# Mutating a Nanobody Against a HIT Family Protein

The target was a HIT family protein from Flavobacteriaceae, possibly one domain of a longer chain. HIT proteins are named for their histidine triad motif, and many act on nucleotides.

Target sequence: MLQNCRRRQFFGFSNLNPNAKGHTLCIPKQEINKIFDINDDLYLGLMAFAKKIAIALEKSVPCKRIGMAVIGLEVPHAHVHLIPLNEMNEMRFENKVTLTPEEFLALVATIQGNL

The binder was a nanobody, a single antibody domain that reaches its target mainly through three loops, CDR1, CDR2 and CDR3. Residues are numbered sequentially along each chain, not by an antibody scheme.

Starting nanobody: QVQLAESGGGLVQPGGSLRLSCSASGGFFFGYLIGWYRQAPGKQRELVASIQNLDGITTNYADSVKGRFTISRDNVEKRVYLEMNNLKPEDTAVYYCNAVALLDNYWGQGTQVTVSS

Predicted starting complex, target first:
Amino acid sequence: MLQNCRRRQFFGFSNLNPNAKGHTLCIPKQEINKIFDINDDLYLGLMAFAKKIAIALEKSVPCKRIGMAVIGLEVPHAHVHLIPLNEMNEMRFENKVTLTPEEFLALVATIQGNL
Amino acid sequence: QVQLAESGGGLVQPGGSLRLSCSASGGFFFGYLIGWYRQAPGKQRELVASIQNLDGITTNYADSVKGRFTISRDNVEKRVYLEMNNLKPEDTAVYYCNAVALLDNYWGQGTQVTVSS
């Protein structure tokens, strides 16, 4: 089925060094450096997967909306950032927040429960 | 799907060192948050250290192991290591490797570390 195929081709995970609580990345399991070098089917699948994760994030973290960005200069693997936003500075990657290991694991479990 | 295997456990005297290794097979390794957990008899499983390699290398450590344990990863060999130095009897536990993403959560079977005279 289409949803099962997307799940096997992609995964999302919470950023351990987040811009904001709930900062999440969505990546294809296929190792491709530049997002726009991926074939159209994989690209569309990645965006659909990211939307599914963003919906779960919005239920899991108090925020005005989920921001989305693709950059890719630091990590040689195509990935989509999803960041819960309340202020514009949360899209600035020099701004980081700290979670304890317990807070991080609880957040991951909450997101998983809303998927 | 990812399969995890731990190795490097054993019996060591207090003050000694061990290096645990976690290898992944069967799936894409890079994107997971990799962690070492431990469970001593009668205690809950606790996070020891975790590593994520995204916009640089980010690590996290339990307070009880900071300065003594070091987590690292080798993306070519698809391995994560836990170097344990100055081991103490309270470090005695089964150590588990964990790989987690939002839709996936994999555990190894564990490797015993015993610190005793």

The site on the target was largely greasy. Strand residues F11, G12, F13 and L25 lay beside loop residues N15, L16 and N17, and helices added F49, I53, P101, F104, L105 and I111. In the starting design, CDR1 lay near F11, I27 and H77, CDR2 near F13 to N17, and CDR3 between G12 and the helices.

Every structure and every verdict on binding here was computed, and none was measured at the bench. Each design below was compared with the baseline, meaning the best design so far.

## L102P

If the binder was given L102P, it would likely bind the target much worse, so the baseline stayed as it was. L102, in CDR3, shared a backbone-to-backbone hydrogen bond with the target's G12 and packed against G12, F13, I53 and I111. No trustworthy pose emerged for P102. Proline lacks a backbone N–H and has a rigid ring, which may have cost that backbone pairing.

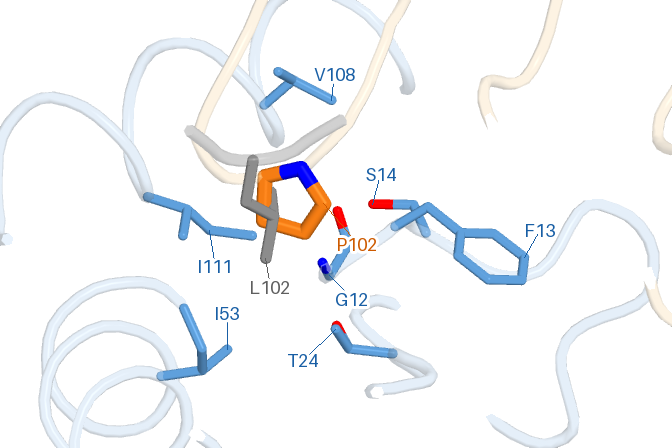
L102P beside target residues G12, F13, I53 and I111, with the old side chain gray, the new one orange and the target's residues blue. Only one of the repeated predictions is pictured each time, with dashes for its possible hydrogen bonds; some don't hold up in repeat predictions, and the text doesn't count them.

## L33M and L102F

According to the prediction, the variant with L33M and L102F bound the target worse than the baseline, which was kept. L33, in CDR1, had packed on the target's L16 and F104, while L102 held its place by G12. The model was not sure of a pose, so the new contacts are unknown. Both newcomers are nonpolar, so lost greasiness is an unlikely cause; the different shapes may have fitted poorly. The pair cannot be split.

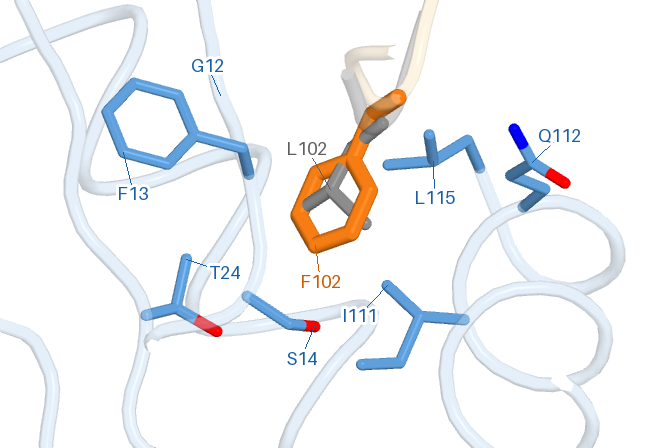
L102F beside target residues G12, F13, T24 and I111.

## G31Y and L54N

With G31Y and L54N on the binder, predicted binding was down against the baseline, which carried on unchanged. G31, in CDR1, had only grazed the target's F11 and F13. L54, in CDR2, had packed on F13, N15 and L25. The modelled pose was too uncertain to read new contacts from. Asparagine is polar where leucine was greasy, which may have suited F13 and L25 poorly, though the bulky tyrosine could equally be to blame.

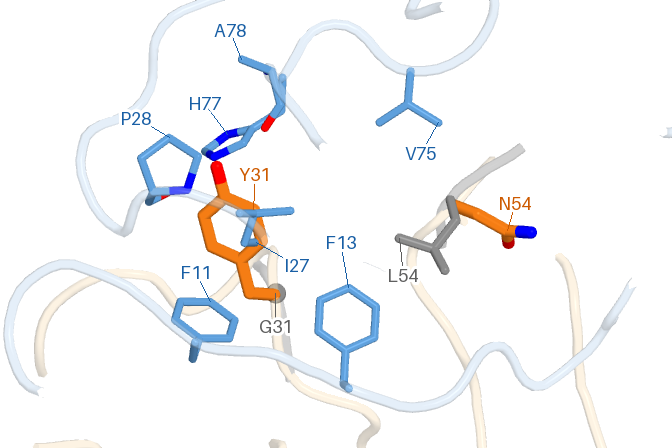
G31Y and L54N laid onto the earlier design's pose, near target residues F11, F13, I27 and V75.

## Y32L and L54Y

Probably, Y32L and L54Y left the binder holding the target about as tightly as before, and the baseline was not replaced. L32, in CDR1, packed on the target's F11, which Y32 had merely brushed. Y54 kept L54's contacts with F13, N15 and L25, and added V75 and H79, with a hydrogen bond to H79. Elsewhere, the binder's D104 formed a salt bridge with K29, but L47 left P101 and A101 lost its backbone hydrogen bond to Q112. These gains and losses may have offset each other.

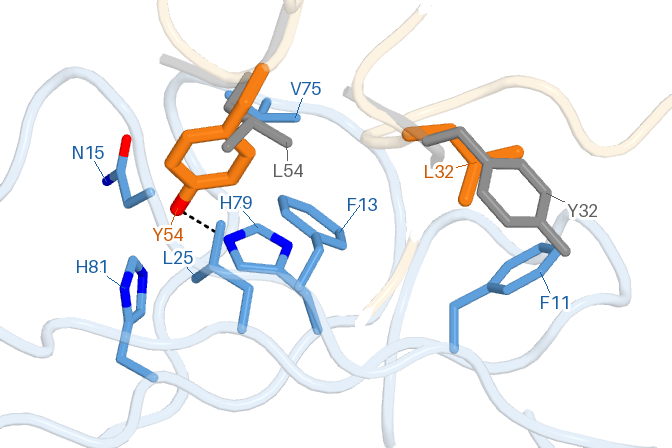
L54Y and Y32L near target residues F11, F13, L25, V75 and H79.

## L33M and L103S

As a result of L33M and L103S, much predicted affinity toward the target was lost, and the baseline stood. L33 had packed on the target's L16 and F104, and L103, in CDR3, on F49 and L115. The design had no dependable pose. Serine is small and polar, so it probably offered F49 and L115 much less greasy surface. Since L33M came along too, that remains a suspicion.

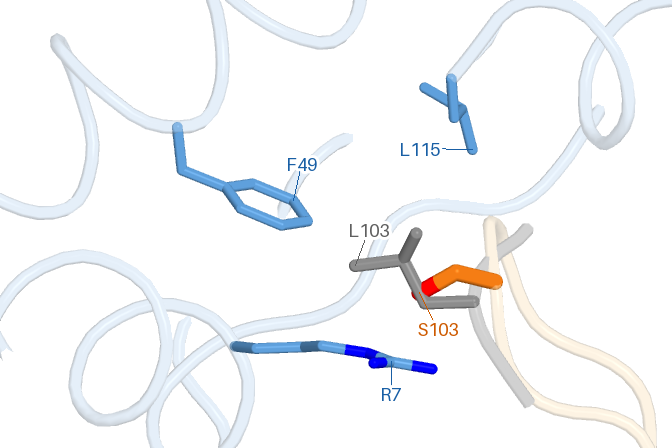
L103S laid onto the earlier design's pose, near target residues R7, F49 and L115.

## Q52W and T58V

Given Q52W and T58V, the binder would likely bind the target worse, and the baseline was retained. The side chain of Q52, in CDR2, had made hydrogen bonds to the backbone of the target's S14 and L16, and had packed on F13, N15 and L16. T58 had packed on L16 and N17. The new arrangement could not be modelled with confidence. Tryptophan is far bulkier than glutamine and may not have matched those hydrogen bonds, but valine's share is unknown.

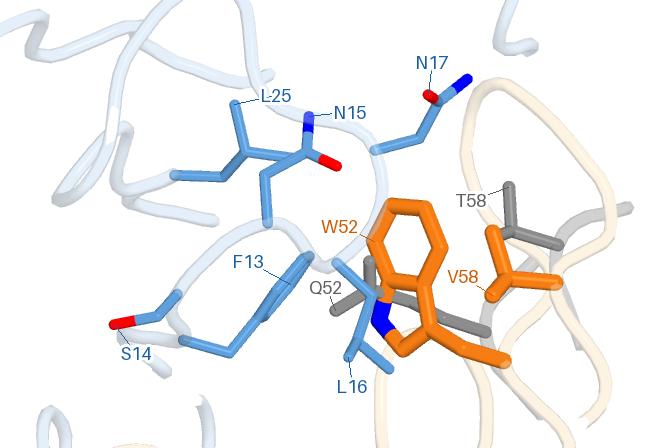
Q52W and T58V near target residues F13, S14, N15, L16 and N17.

## L33Y and S50D

According to the prediction, the variant with L33Y and S50D bound the target worse than the baseline, which went forward untouched. L33 had packed on the target's L16 and F104. S50, in CDR2, had only skimmed L16. Here too the pose was unreliable. Aspartate brings a negative charge and tyrosine a hydroxyl, and neither is an obvious match for a greasy patch, so either or both may have done the harm.

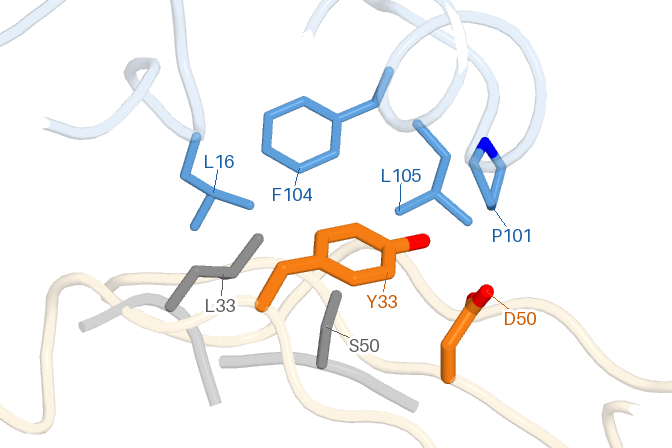
L33Y and S50D near target residues L16, P101, F104 and L105.

## G31A

With G31A alone on the binder, predicted binding was far down against the baseline, which remained in place. G31 had made only slight contact with the target's F11 and F13. No convincing pose was found for A31. The old contacts do not explain so large a drop from adding one methyl group.

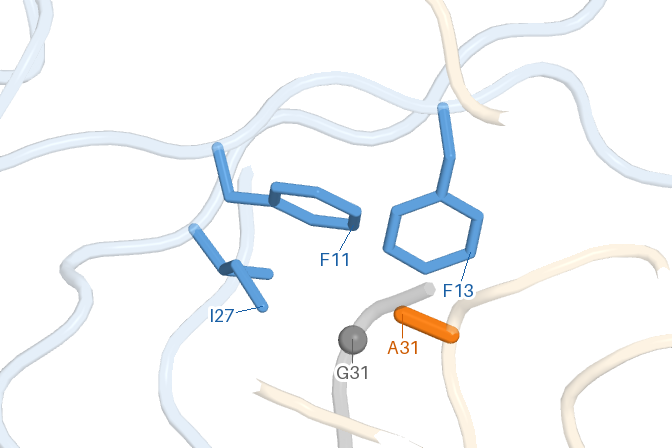
G31A near target residues F11, F13 and I27.

## Q52T and L54A

Probably, Q52T and L54A left the binder holding the target less tightly, and the baseline was kept. Q52 had made its side-chain hydrogen bonds to the backbone of the target's S14 and L16, while L54 had packed on F13, N15 and L25. The new pose was not credible enough to interpret. Both replacements are shorter, so they may have failed to fill the space or reach the same partners. Which one mattered more cannot be told.

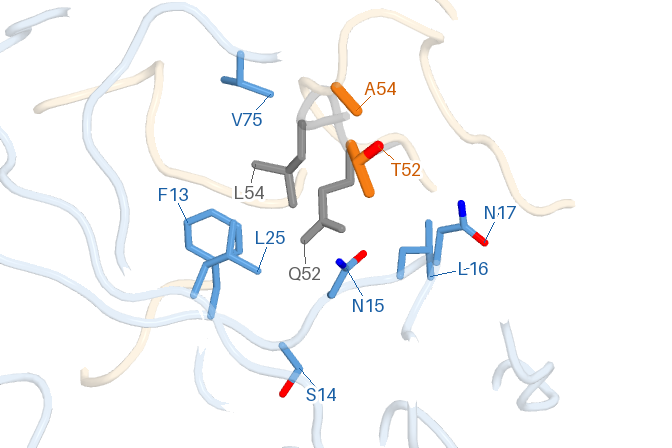
Q52T and L54A laid onto the earlier design's pose, near target residues F13, S14, N15, L16 and L25.

## L54V and A101K

As a result of L54V and A101K, a great deal of predicted affinity toward the target was lost, so the baseline was unchanged. L54 had packed on the target's F13, N15 and L25. A101, in CDR3, had packed on F11 and made a backbone hydrogen bond to Q112. The contacts of V54 and K101 could not be placed reliably. Lysine put a long, charged side chain where a small one had sat by F11, a plausible cause, though the shorter valine may have contributed.

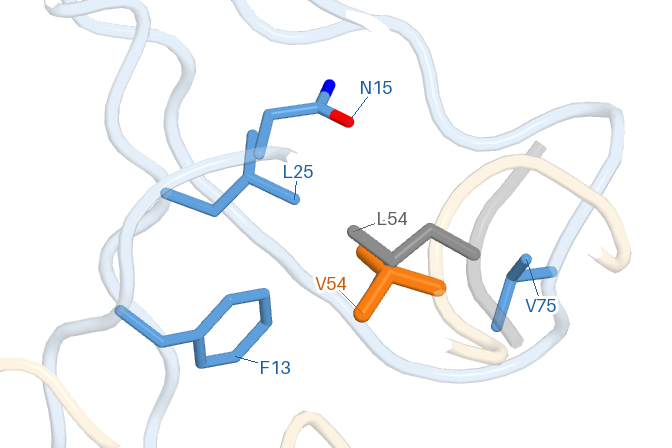
L54V near target residues F13, N15, L25 and V75.

## G31R and L54K

If the binder was given G31R and L54K, it would likely bind the target much worse, and the baseline carried over. G31 had sat lightly by the target's F11 and F13, and L54 had packed on F13, N15 and L25. The model offered no firm pose. Two positive charges were added beside a largely greasy surface, which may have been costly to bury, but the test does not separate them.

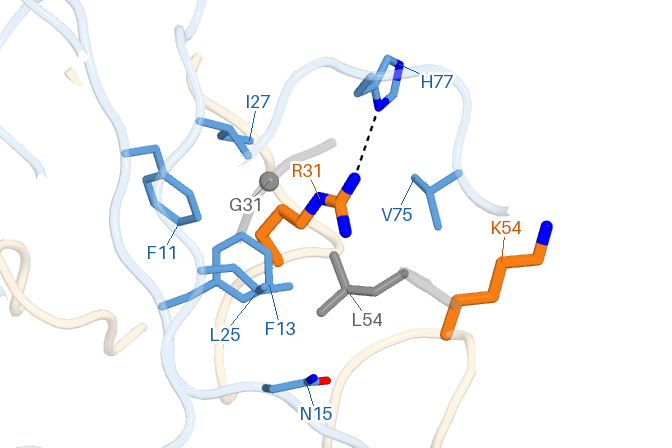
G31R and L54K near target residues F11, F13, L25, I27 and H77.

## G31A and A101S

According to the prediction, the variant with G31A and A101S bound the target better than the baseline, and it became the new baseline. A31 now packed on the target's F13. S101 also packed on F13, where A101 had packed on F11, and it kept the backbone hydrogen bond to Q112. The binder's Y32 gained F13, while Q52 let go of N15 and L102 of I53. The shared contact with F13 may have helped. G31A had fared very badly alone, so its effect seems to depend on its partner, but A101S was never tried by itself.

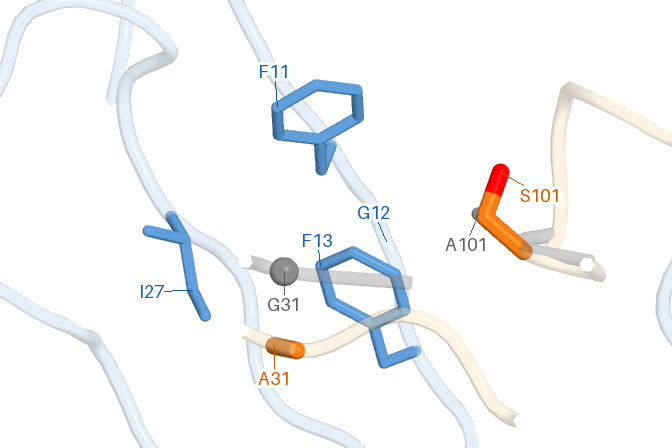
A101S and G31A near target residues F11, G12, F13 and I27.

## L33F and L102F

With L33F and L102F on the binder, predicted binding was far down against the new baseline, which stayed. In that baseline, L33 packed on the target's F104, and L102 packed on G12, F13 and I111 while pairing with G12's backbone. The pose with both phenylalanines was not one to trust. Phenylalanine is greasy but larger than leucine, so crowding is a possible reason. The two changes were not separated.

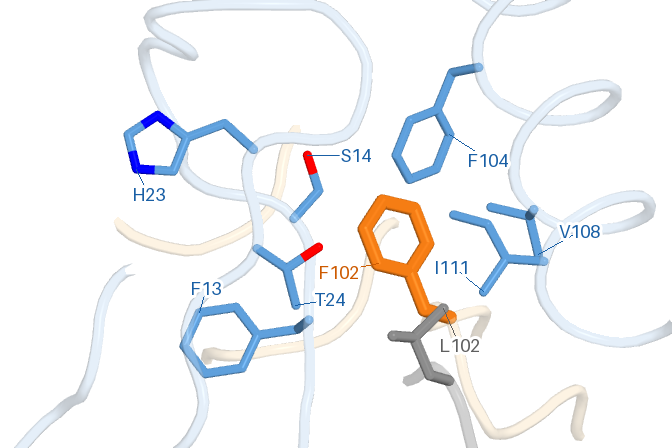
L102F near target residues F13, T24, F104, V108 and I111.

## S50L

Probably, S50L left the binder holding the target much more tightly, and this design became the baseline. S50 had hardly met the target's L16. L50 packed on L16, P101 and L105. The binder's L102 also regained I53, and L103 reached R7. A greasy side chain beside greasy target residues is a natural explanation, and as the only mutation made, S50L accounts for the whole predicted gain.

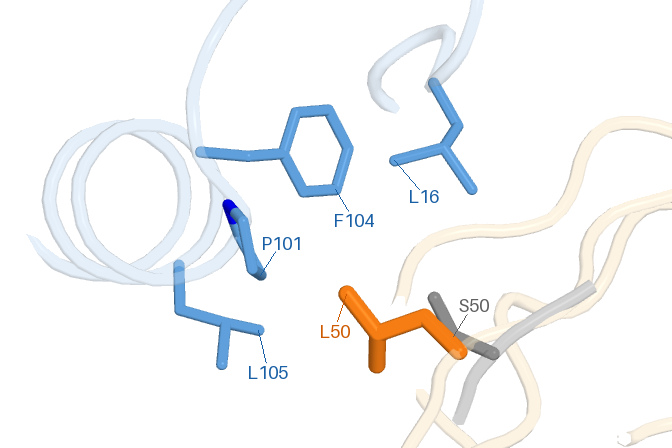
S50L near target residues L16, P101, F104 and L105.

## D55L and V100L

As a result of D55L and V100L, predicted affinity toward the target was gained, and the pair was carried forward. D55, in CDR2, had lightly touched the target's V75 and K96. L55 packed on L25, E74 and H81. In CDR3, V100 had grazed F13, V108 and Q112, while L100 packed on V108. The binder's N60 lost its packing on L16. Swapping a charge for a greasy side chain near L25 may have helped, but the gain belongs to the pair.

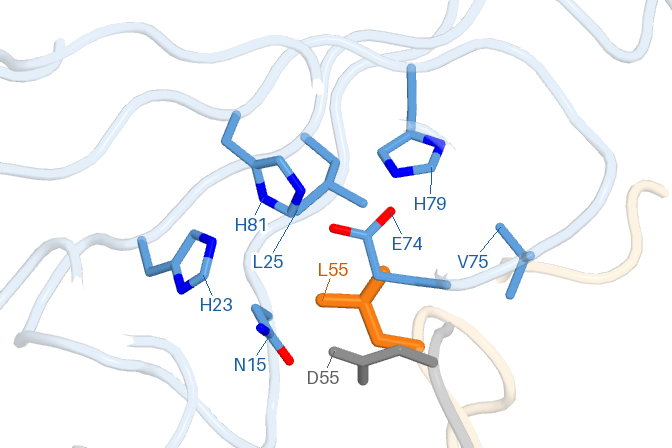
D55L near target residues L25, E74, V75 and H81.

## F29Y and D104E

Given F29Y and D104E, the binder would likely bind the target no differently, so the baseline held. F29, in CDR1, had packed on the target's F11, F13, I27 and H77, whereas Y29 kept only F11 and F13. D104, in CDR3, had just touched F11. E104 packed on F11 and formed a salt bridge with K29, as opposite charges can. That gain may have made up for the contacts lost at position 29.

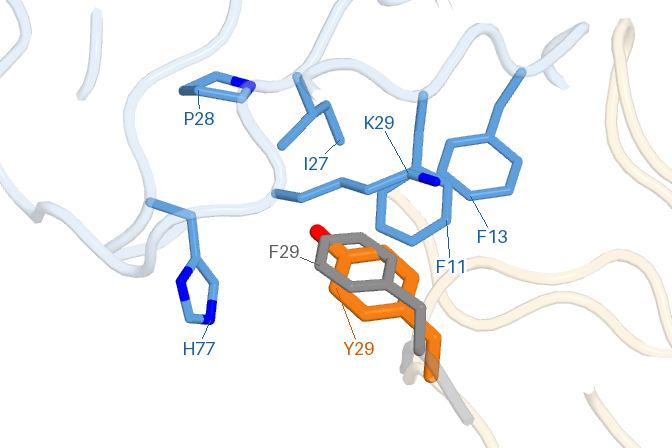
F29Y near target residues F11, F13, I27, K29 and H77.

## D104Y

According to the prediction, the D104Y variant bound the target about as well as the baseline, which was not replaced. Y104 packed on the target's F11, which D104 had only touched, and the binder's N60 picked up L16. Aromatic tyrosine is a reasonable neighbour for F11, but this extra packing brought no predicted benefit, and the contacts do not show why.

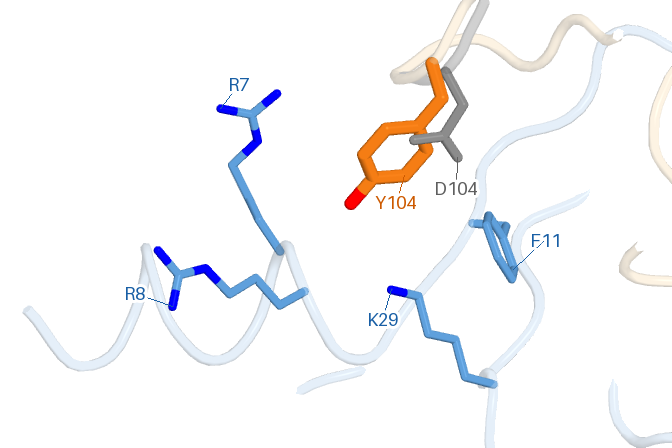
D104Y near target residues R7, R8, F11 and K29.

## L50S and L55D

With L50S and L55D on the binder, predicted binding was down against the baseline, which was kept. Both positions returned to their starting residues. S50 only skimmed the target's L16, losing P101 and L105. D55 lightly met E74, V75 and K96, in place of L55's packing on L25, E74 and H81. N60 also lost its side-chain hydrogen bond to the backbone of L99, although L102 gained F13. Less greasy contact is the likeliest reason, and the result agrees with the earlier gain from S50L.

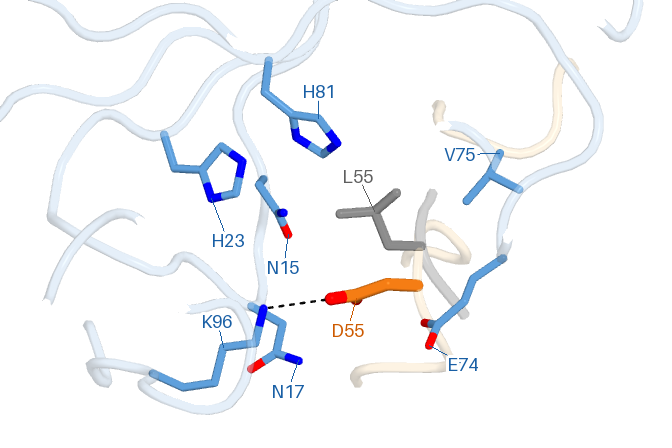
L55D near target residues E74, V75, H81 and K96.

## L102W

Probably, L102W left the binder holding the target much less tightly, and the baseline stood. W102 kept contact with the target's G12, I53 and I111 and added F13, S14, T24, Q112 and L115. It made a backbone hydrogen bond to Q112, but the backbone pairing with G12 was gone. The binder's Y32 and L54 both lost F13. The bulk of tryptophan may have disturbed its neighbours, so more contacts at one position did not mean better predicted binding.

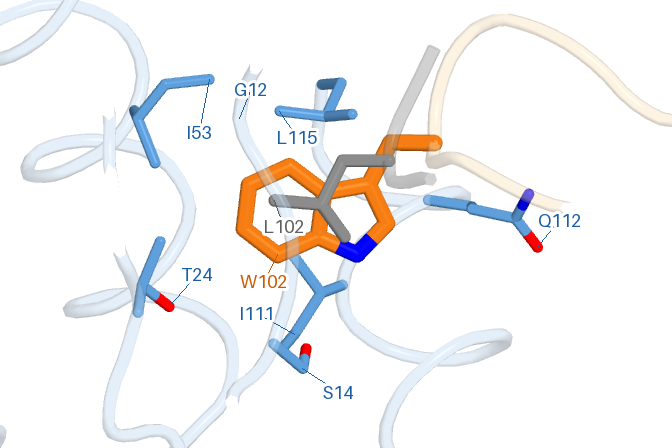
L102W near target residues G12, T24, I53, I111 and Q112.

## The design that came out best

The best design overall carried G31A, A101S, S50L, D55L and V100L. It was predicted, with a confident pose, to bind far better than the starting nanobody.

Final nanobody: QVQLAESGGGLVQPGGSLRLSCSASGGFFFAYLIGWYRQAPGKQRELVALIQNLLGITTNYADSVKGRFTISRDNVEKRVYLEMNNLKPEDTAVYYCNALSLLDNYWGQGTQVTVSS

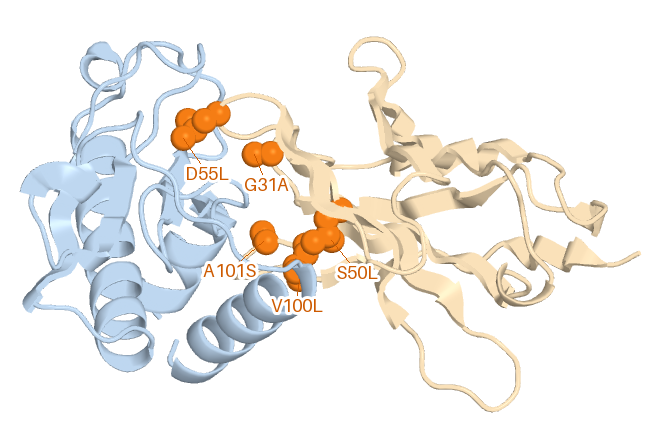
The whole final complex, with the target pale blue, the binder pale orange and the side chains that differ from the start shown as orange spheres.

## What this target wants from a binder

The predictions favor greasy side chains of the right size over the target's greasy patches. The clearest case is position 50, where leucine met L16, P101 and L105 and was strongly favored over serine. Leucine at 55, beside L25, E74 and H81, also looks favorable, but it was only tested alongside other changes, as was leucine at 100 by V108.

Position 102 seems to need leucine, which packs on G12, I53 and I111 while its backbone pairs with G12. Proline and tryptophan were each predicted to be much worse there, and phenylalanine appeared only in pairs that did poorly. Leucine at 33, by F104, and at 103, by R7 and F49, is the safer choice, though no replacement there was tested alone.

At position 54, leucine packs on F13, N15 and L25. Tyrosine kept those contacts in a pair that held level, while the pairs containing asparagine, alanine, valine or lysine all did worse. Glutamine at 52 is worth keeping for its side-chain hydrogen bonds to the backbone of S14 and L16, since the pairs with tryptophan or threonine there fell short.

Positions 31 and 101 are best considered together. Alanine at 31 with serine at 101 was favored, yet that alanine alone was strongly disfavored in the starting design. Position 104 looks tolerant, with tyrosine alone, or glutamate beside F29Y, making little predicted difference.

The predictions advise against polar or charged side chains facing the greasy patches, and against extra bulk at 102. They also suggest judging a mutation by what happens to its neighbours, not only by the contacts it gains.